Engineer: Which surface does this 79-residue minibinder cover on its target, a bacterial L-rhamnose mutarotase?

The target sequence is MSKIRRFGCVVQVRPEKLEYYKALHANPWPEVNAMIKECNLRNFSIYYKSGLLFSYLEYMGDDYEADQKKMAAHLKTQEWWQETGPCQKSLDGEPDGTLWVEMEEIYHLD

The starting binder is DEAVRRRLRESGRRGSLTEEDREFFERYLERLRDENPDDPFFQIQIDSLRRAKDPEAAYYFAFQVMKIILNGGDAPPAF

Predicted starting complex, target first:
């Protein structure tokens, strides 16, 4: 049986950065996309509504910690984060700088 | 390490790293590098922190890296 871990996450976007954030994802960097796939992530979508960004993605690898470290050591991905991070703002009620927060999955149908 | 978490929270209120914040995180990463000589991960992060384009970018980079380190890699994916 596949061991797929599903992520549903949420963060605020800074209103003055929303159009830049959208532009980045409309023309994503090929090396960043390749690293995402190499780290066993798939079905990755980001949605916007009412000041919030929602993401959904699936992890299908065997060692999430190792894949996270691989991604964080990838230079082009680090450059990407330096463009996207300043566009984001932590949710109200979360500690400053939390950024993406994983939501509780309350329903799933294959 | 609570001192790292506290520094992240303080930096997060500004959304940027001061020079003192940058030195703090660099020293922390240098200690981890010295404790883990076979792991190139920590030197890569030190070099990248030094190259960050401005204090705001430096903060968001440091934050993501520290979440991975402090939570054993069990942080939500960032983008």

Analyst: It covers a stretch of target helices and neighbouring loops. The binder's third and fourth helices lie across them, while its C-terminal tail reaches in among aromatic and other nonpolar side chains. All structures and binding effects here are computed, and only experiments could confirm them.

Engineer: The first candidate is A57R, in the binder's fourth helix, where Ala57 rests against target Gln82. How does it fare?

Analyst: It is expected to enhance affinity, and becomes the parent sequence on which further mutations are made. Arg57 keeps the Gln82 contact and forms a salt bridge with target Glu83, taking over from binder Lys53. Arginine at this position may be better placed to pair with that acid.

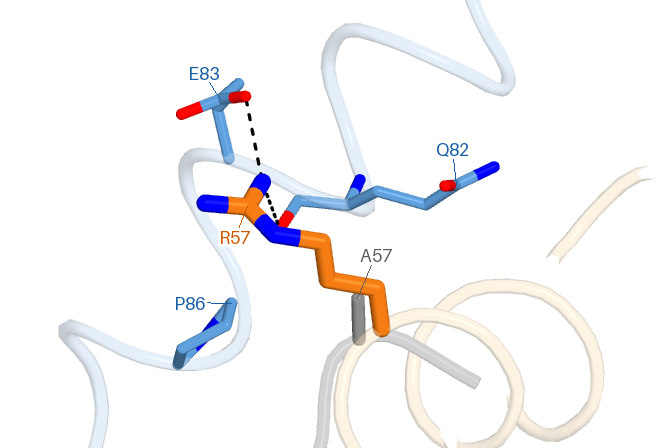
A57R beside target Gln82, Glu83 and Pro86, with the old side chain gray, the new one orange and target residues blue. Each close-up shows one of several predicted models, with close polar atoms joined by dashes; only those that persist from model to model count as bonds in the text.

Engineer: What about Y60L with F79H? Tyr60, in the fourth helix, covers target Gly85, Pro86 and Leu99. The terminal Phe79 touches target Phe44, and its backbone hydrogen-bonds to Thr84 and Gln88.

Analyst: The pair ranks worse, so the parent sequence stays. Leu60 loses target Leu99, and the Arg57 salt bridge disappears. His79 meets target Phe44, Ile46 and Trp80, with rearranged hydrogen bonds. Either reduced coverage at 60 or a polar ring in nonpolar surroundings could be responsible.

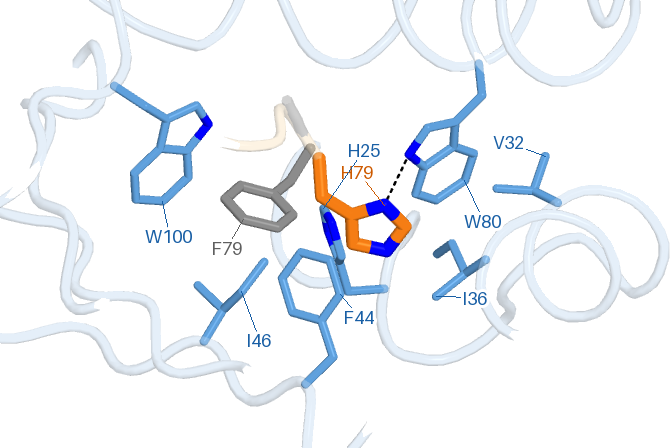
F79H among target residues including His25, Phe44, Ile46 and Trp80.

Engineer: And F61L with P77L? Phe61, in the fourth helix, lies against target Gln78 and Gln82, while Pro77 in the tail touches target Phe7 and Leu57.

Analyst: Together they are predicted to be helpful, and both enter the parent sequence. Leu61 keeps the same two glutamines, while Leu77 shifts to target Leu41, Tyr64 and Gln68. Binder Pro76 also picks up target Trp100. This candidate alone cannot say which mutation matters.

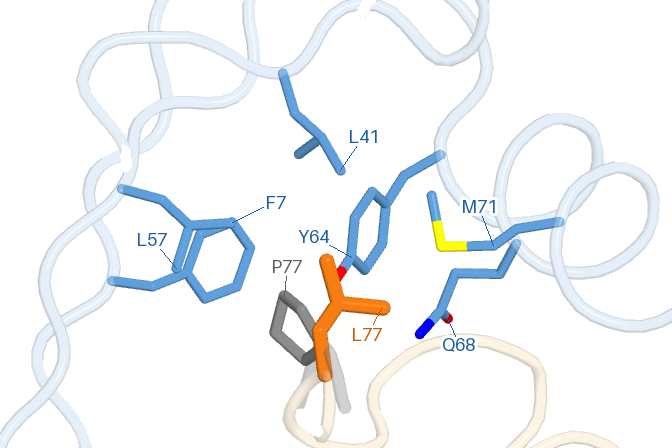
P77L with target Phe7, Leu41, Leu57, Tyr64 and Gln68.

Engineer: Suppose L77P restores the proline, replacing the leucine that touches target Leu41, Tyr64 and Gln68?

Analyst: The ranking is about level, and the parent sequence keeps Leu77. Proline returns to target Phe7 and Leu57. Since this candidate retains Leu61, the previous gain probably comes from F61L. Leucine may fit more comfortably against the glutamines, though the unchanged partners offer no clear explanation.

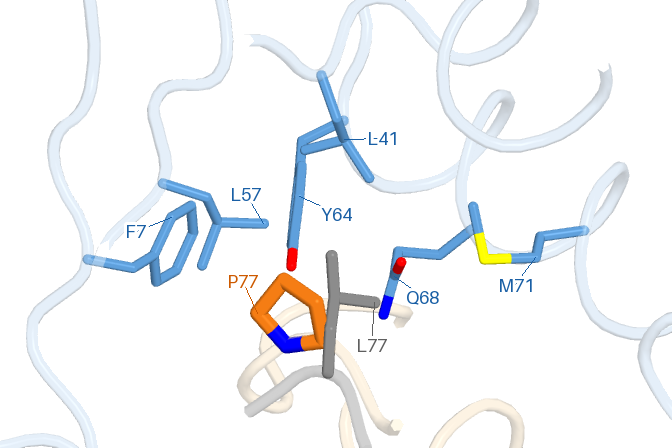
L77P with target Phe7, Leu41, Leu57, Tyr64 and Gln68.

Engineer: Binder Ala52 sits in a loop and only grazes target Gln82. What does A52I do?

Analyst: It is predicted to be harmless, but brings no benefit and is not kept. Ile52 makes fuller contact with Gln82 while binder Leu61 loses it, so one contact may simply replace another.

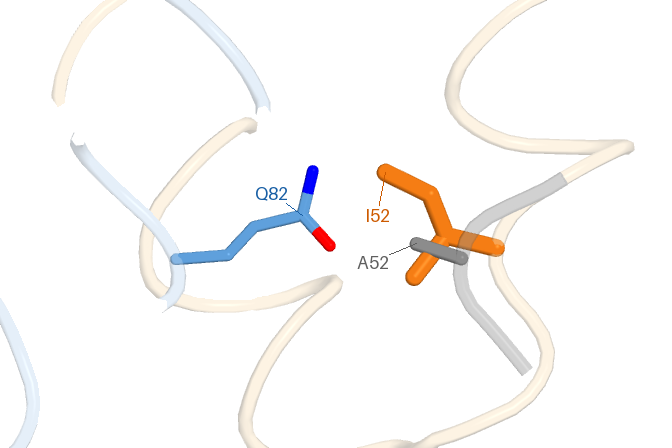
A52I next to target Gln82.

Engineer: F63L changes a fourth-helix residue lying on the target loop of Gly97, Thr98 and Leu99. What is the result?

Analyst: This candidate ranks better, and Leu63 joins the parent sequence. It keeps Gly97 and Leu99 but gives up Thr98. Binder Lys67 gains a hydrogen bond to the Gly97 backbone, while binder Arg13 loses target Asp96. The smaller side chain may let the loop settle more favorably against the helix.

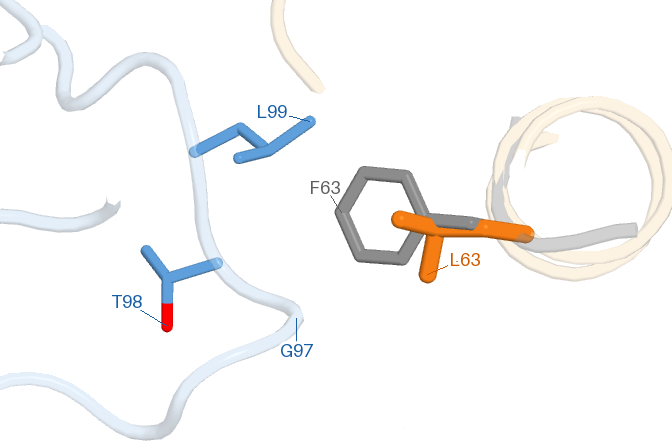
F63L against target Gly97, Thr98 and Leu99.

Engineer: In the binder's third helix, Gln45 hydrogen-bonds to target Gln78 and the backbone of Ala72. How about Q45W?

Analyst: That is expected to reduce affinity, so Gln45 stays. Tryptophan spreads over target Lys69, Ala72 and Ala73 and preserves the backbone bond, but the bond to Gln78 is gone. Binder Tyr60 also loses target Leu99. The added surface apparently fails to make up for these losses.

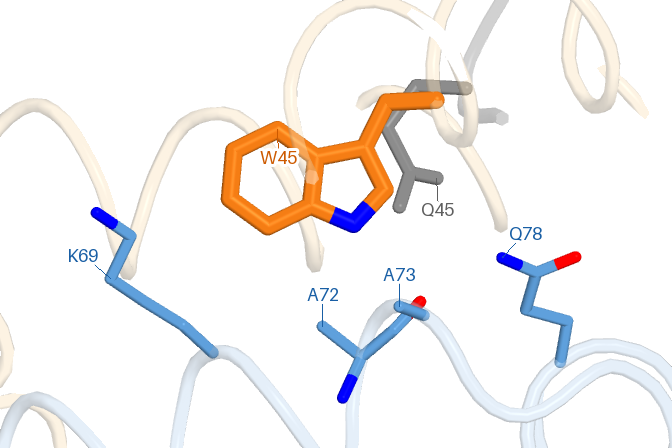
Q45W near target Lys69, Ala72, Ala73 and Gln78.

Engineer: What happens with R57Q, where the binder's arginine touches target Gln82 and pairs with Glu83?

Analyst: It ranks worse and is set aside. Glutamine still reaches Gln82 but, being neutral, cannot form the salt bridge. With both alanine and glutamine falling behind arginine, the positive charge is the likely advantage.

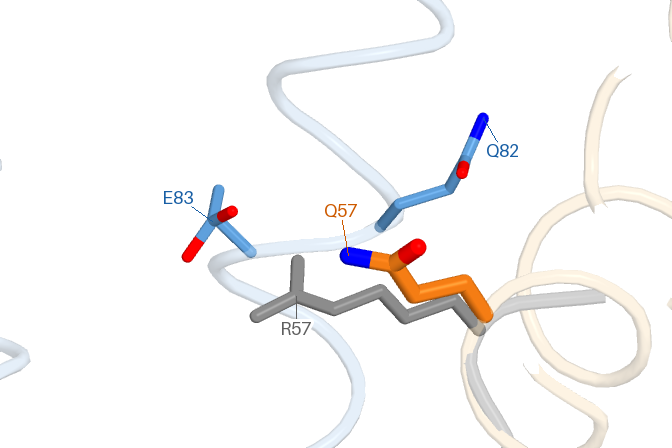
R57Q beside target Gln82 and Glu83.

Engineer: Another candidate combines L63F and P76N. Leu63 contacts target Gly97 and Leu99, and the tail's Pro76 sits against target Cys9 and Trp100. How does it compare?

Analyst: The combination is predicted to be harmful, and neither mutation is kept. Phe63 regains target Thr98, while binder Lys67 loses its bond to Gly97. Asn76 touches Trp100 and hydrogen-bonds to its backbone, but leaves Cys9. Undoing F63L could account for the drop, so the effect of Asn76 itself is unresolved.

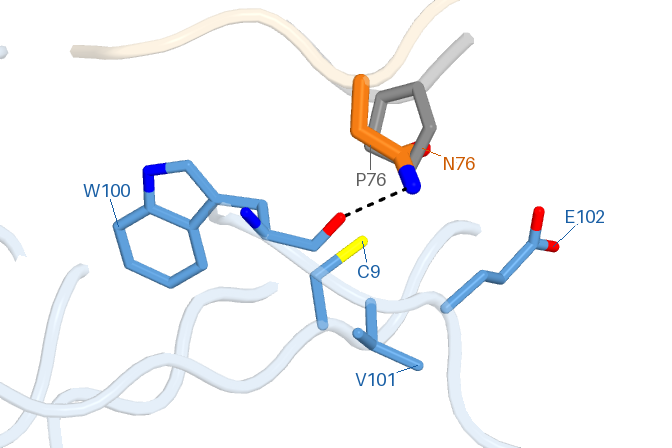
P76N with target Cys9, Trp100, Val101 and Glu102.

Engineer: In the current parent sequence, Leu77 touches only target Gln68. What comes of L77W?

Analyst: Predicted affinity is essentially unchanged, and leucine stays. Trp77 reaches a much wider patch, including target Phe7, Leu41, Leu57 and Met71, and hydrogen-bonds to Tyr64. The contacts do not explain why this brings no gain.

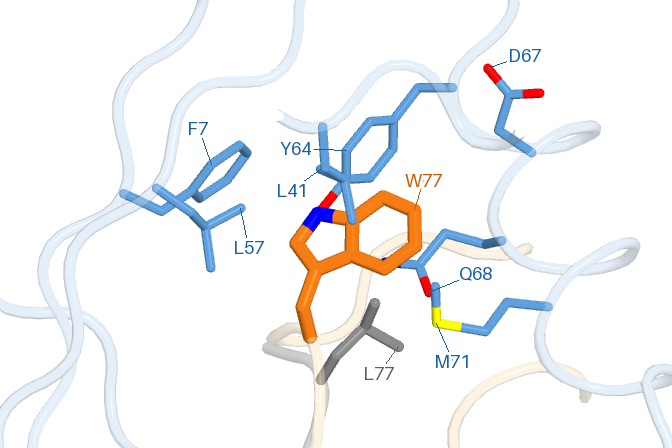
L77W among target residues including Phe7, Leu41, Tyr64 and Met71.

Engineer: And S11A, in the binder's first helix, where serine has no lasting contact with the target?

Analyst: It ranks about the same and is not carried forward. Alanine makes no stable contact either, which fits a position outside the interface.

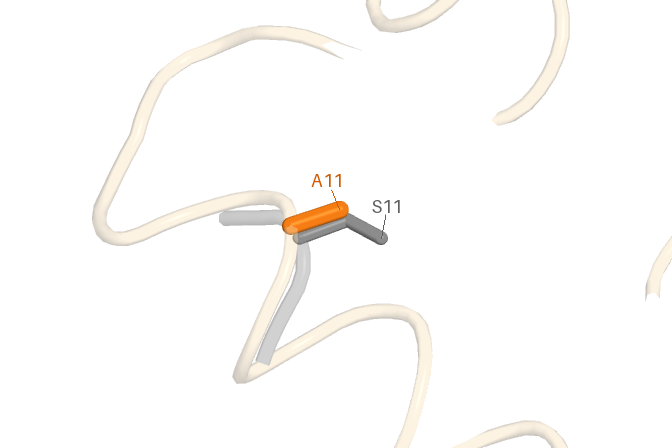
S11A, with no target residue near enough to be drawn.

Engineer: Ser48, in the binder's third helix, hydrogen-bonds to target Gln78. What about S48Q?

Analyst: This one ranks far worse, so the parent sequence keeps serine. Gln48 still bonds to Gln78 and adds contact with target Leu75, so no lost partner explains the drop. One possibility is that the longer side chain is cramped where the helices approach each other.

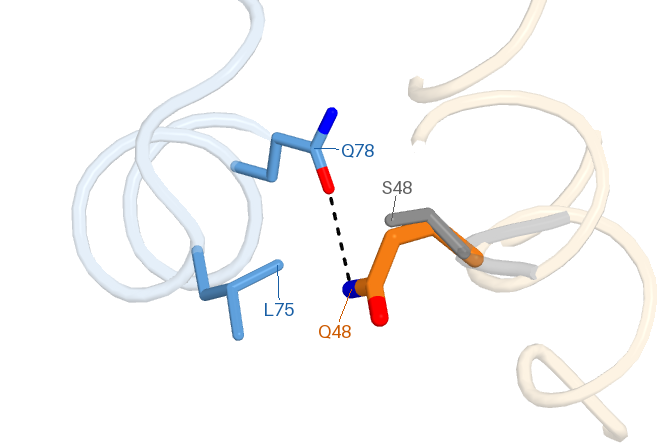
S48Q beside target Leu75 and Gln78.

Engineer: How does L77F do, replacing the tail leucine that rests on target Gln68?

Analyst: It is predicted to be neutral and is not adopted. Phe77 adds target Leu41, Tyr64 and Met71, while binder Phe79 loses its packing against target Trp80. The tail seems to trade contacts as it adjusts.

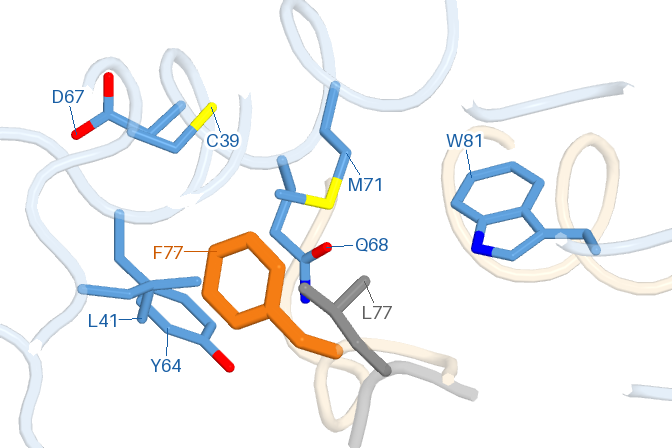
L77F among target residues including Leu41, Tyr64, Gln68 and Met71.

Engineer: Consider E10R with L77P. Glu10, in the first helix, has no consistent target partner, and Leu77 again starts on target Gln68.

Analyst: The ranking hardly moves, leaving the parent sequence as it is. Arg10 finds no partner, and Pro77 lies against target Phe7, Leu57 and Tyr64. This agrees with the earlier proline result and suggests that the charge reversal matters little.

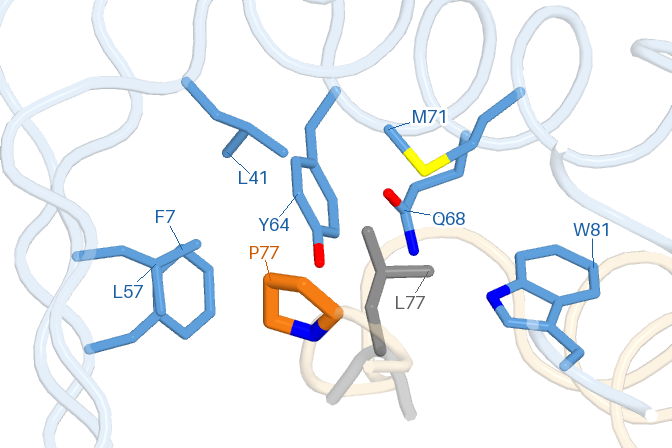
L77P near target residues including Phe7, Leu57, Tyr64 and Gln68.

Engineer: What of Y60N with L77S? These replace the binder's tyrosine on target Gly85, Pro86 and Leu99, and its leucine on Gln68.

Analyst: They are expected to reduce affinity, and both are dropped. Asn60 leaves that patch to hydrogen-bond with target Gln82 and the Trp81 backbone, while Ser77 touches Trp81. Binder Arg57 switches its salt bridge from target Glu83 to Glu79. Losing the tyrosine ring is a plausible cause, but serine could contribute, since the residues tolerated at 77 are all largely nonpolar.

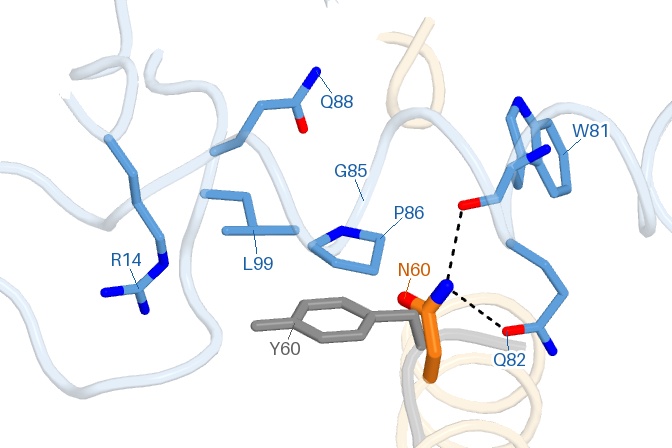
Y60N with target residues including Trp81, Gln82, Gly85, Pro86 and Leu99.

Engineer: The binder's Phe79 now nestles among target Val32, Ile36, Phe44, Met71 and Trp80, with its backbone bonded to Tyr21, His25 and Trp80. What does F79W do?

Analyst: It is predicted to be harmless, without an advantage, so Phe79 stays. Tryptophan keeps those backbone bonds and most of the packing, exchanging target Val32 for Thr77 and Trp81. The site appears to accept either large ring.

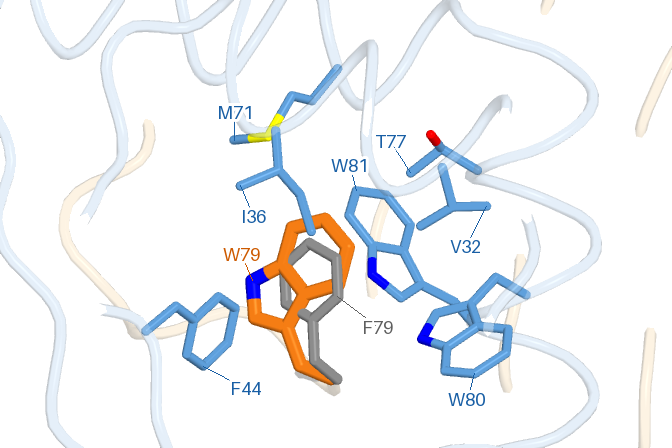
F79W among target Val32, Ile36, Phe44, Met71, Thr77, Trp80 and Trp81.

Engineer: Which sequence is best overall?

Analyst: The one carrying A57R, F61L, F63L and P77L, which ranks far better than the start and has a confidently predicted interface.

Its sequence is DEAVRRRLRESGRRGSLTEEDREFFERYLERLRDENPDDPFFQIQIDSLRRAKDPERAYYLALQVMKIILNGGDAPLAF

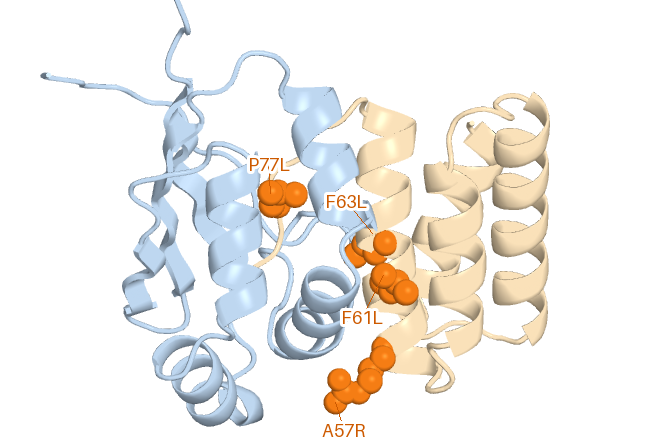
The whole final complex, with the target pale blue, the binder pale orange and side chains that differ from the start as orange spheres.

Engineer: What does this target want from a binder, then?

Analyst: On the binder's fourth helix, the predictions favor a positively charged arginine at 57 facing target Glu83, and leucine over phenylalanine at 63 against the Gly97 loop. Leucine is probably preferable at 61 too. Tyr60 looks worth keeping over target Gly85, Pro86 and Leu99, although both of its replacements come with another mutation.

On the third helix, they favor Gln45 and the small Ser48, both hydrogen-bonded to target Gln78. The changes to avoid are tryptophan at 45 and, above all, glutamine at 48.

In the tail, they support phenylalanine or tryptophan at 79, while histidine there, asparagine at 76 and serine at 77 appear only in pairs that rank worse. Position 77 accepts proline, leucine, phenylalanine or tryptophan about equally, so adding contacts there does not by itself raise predicted affinity.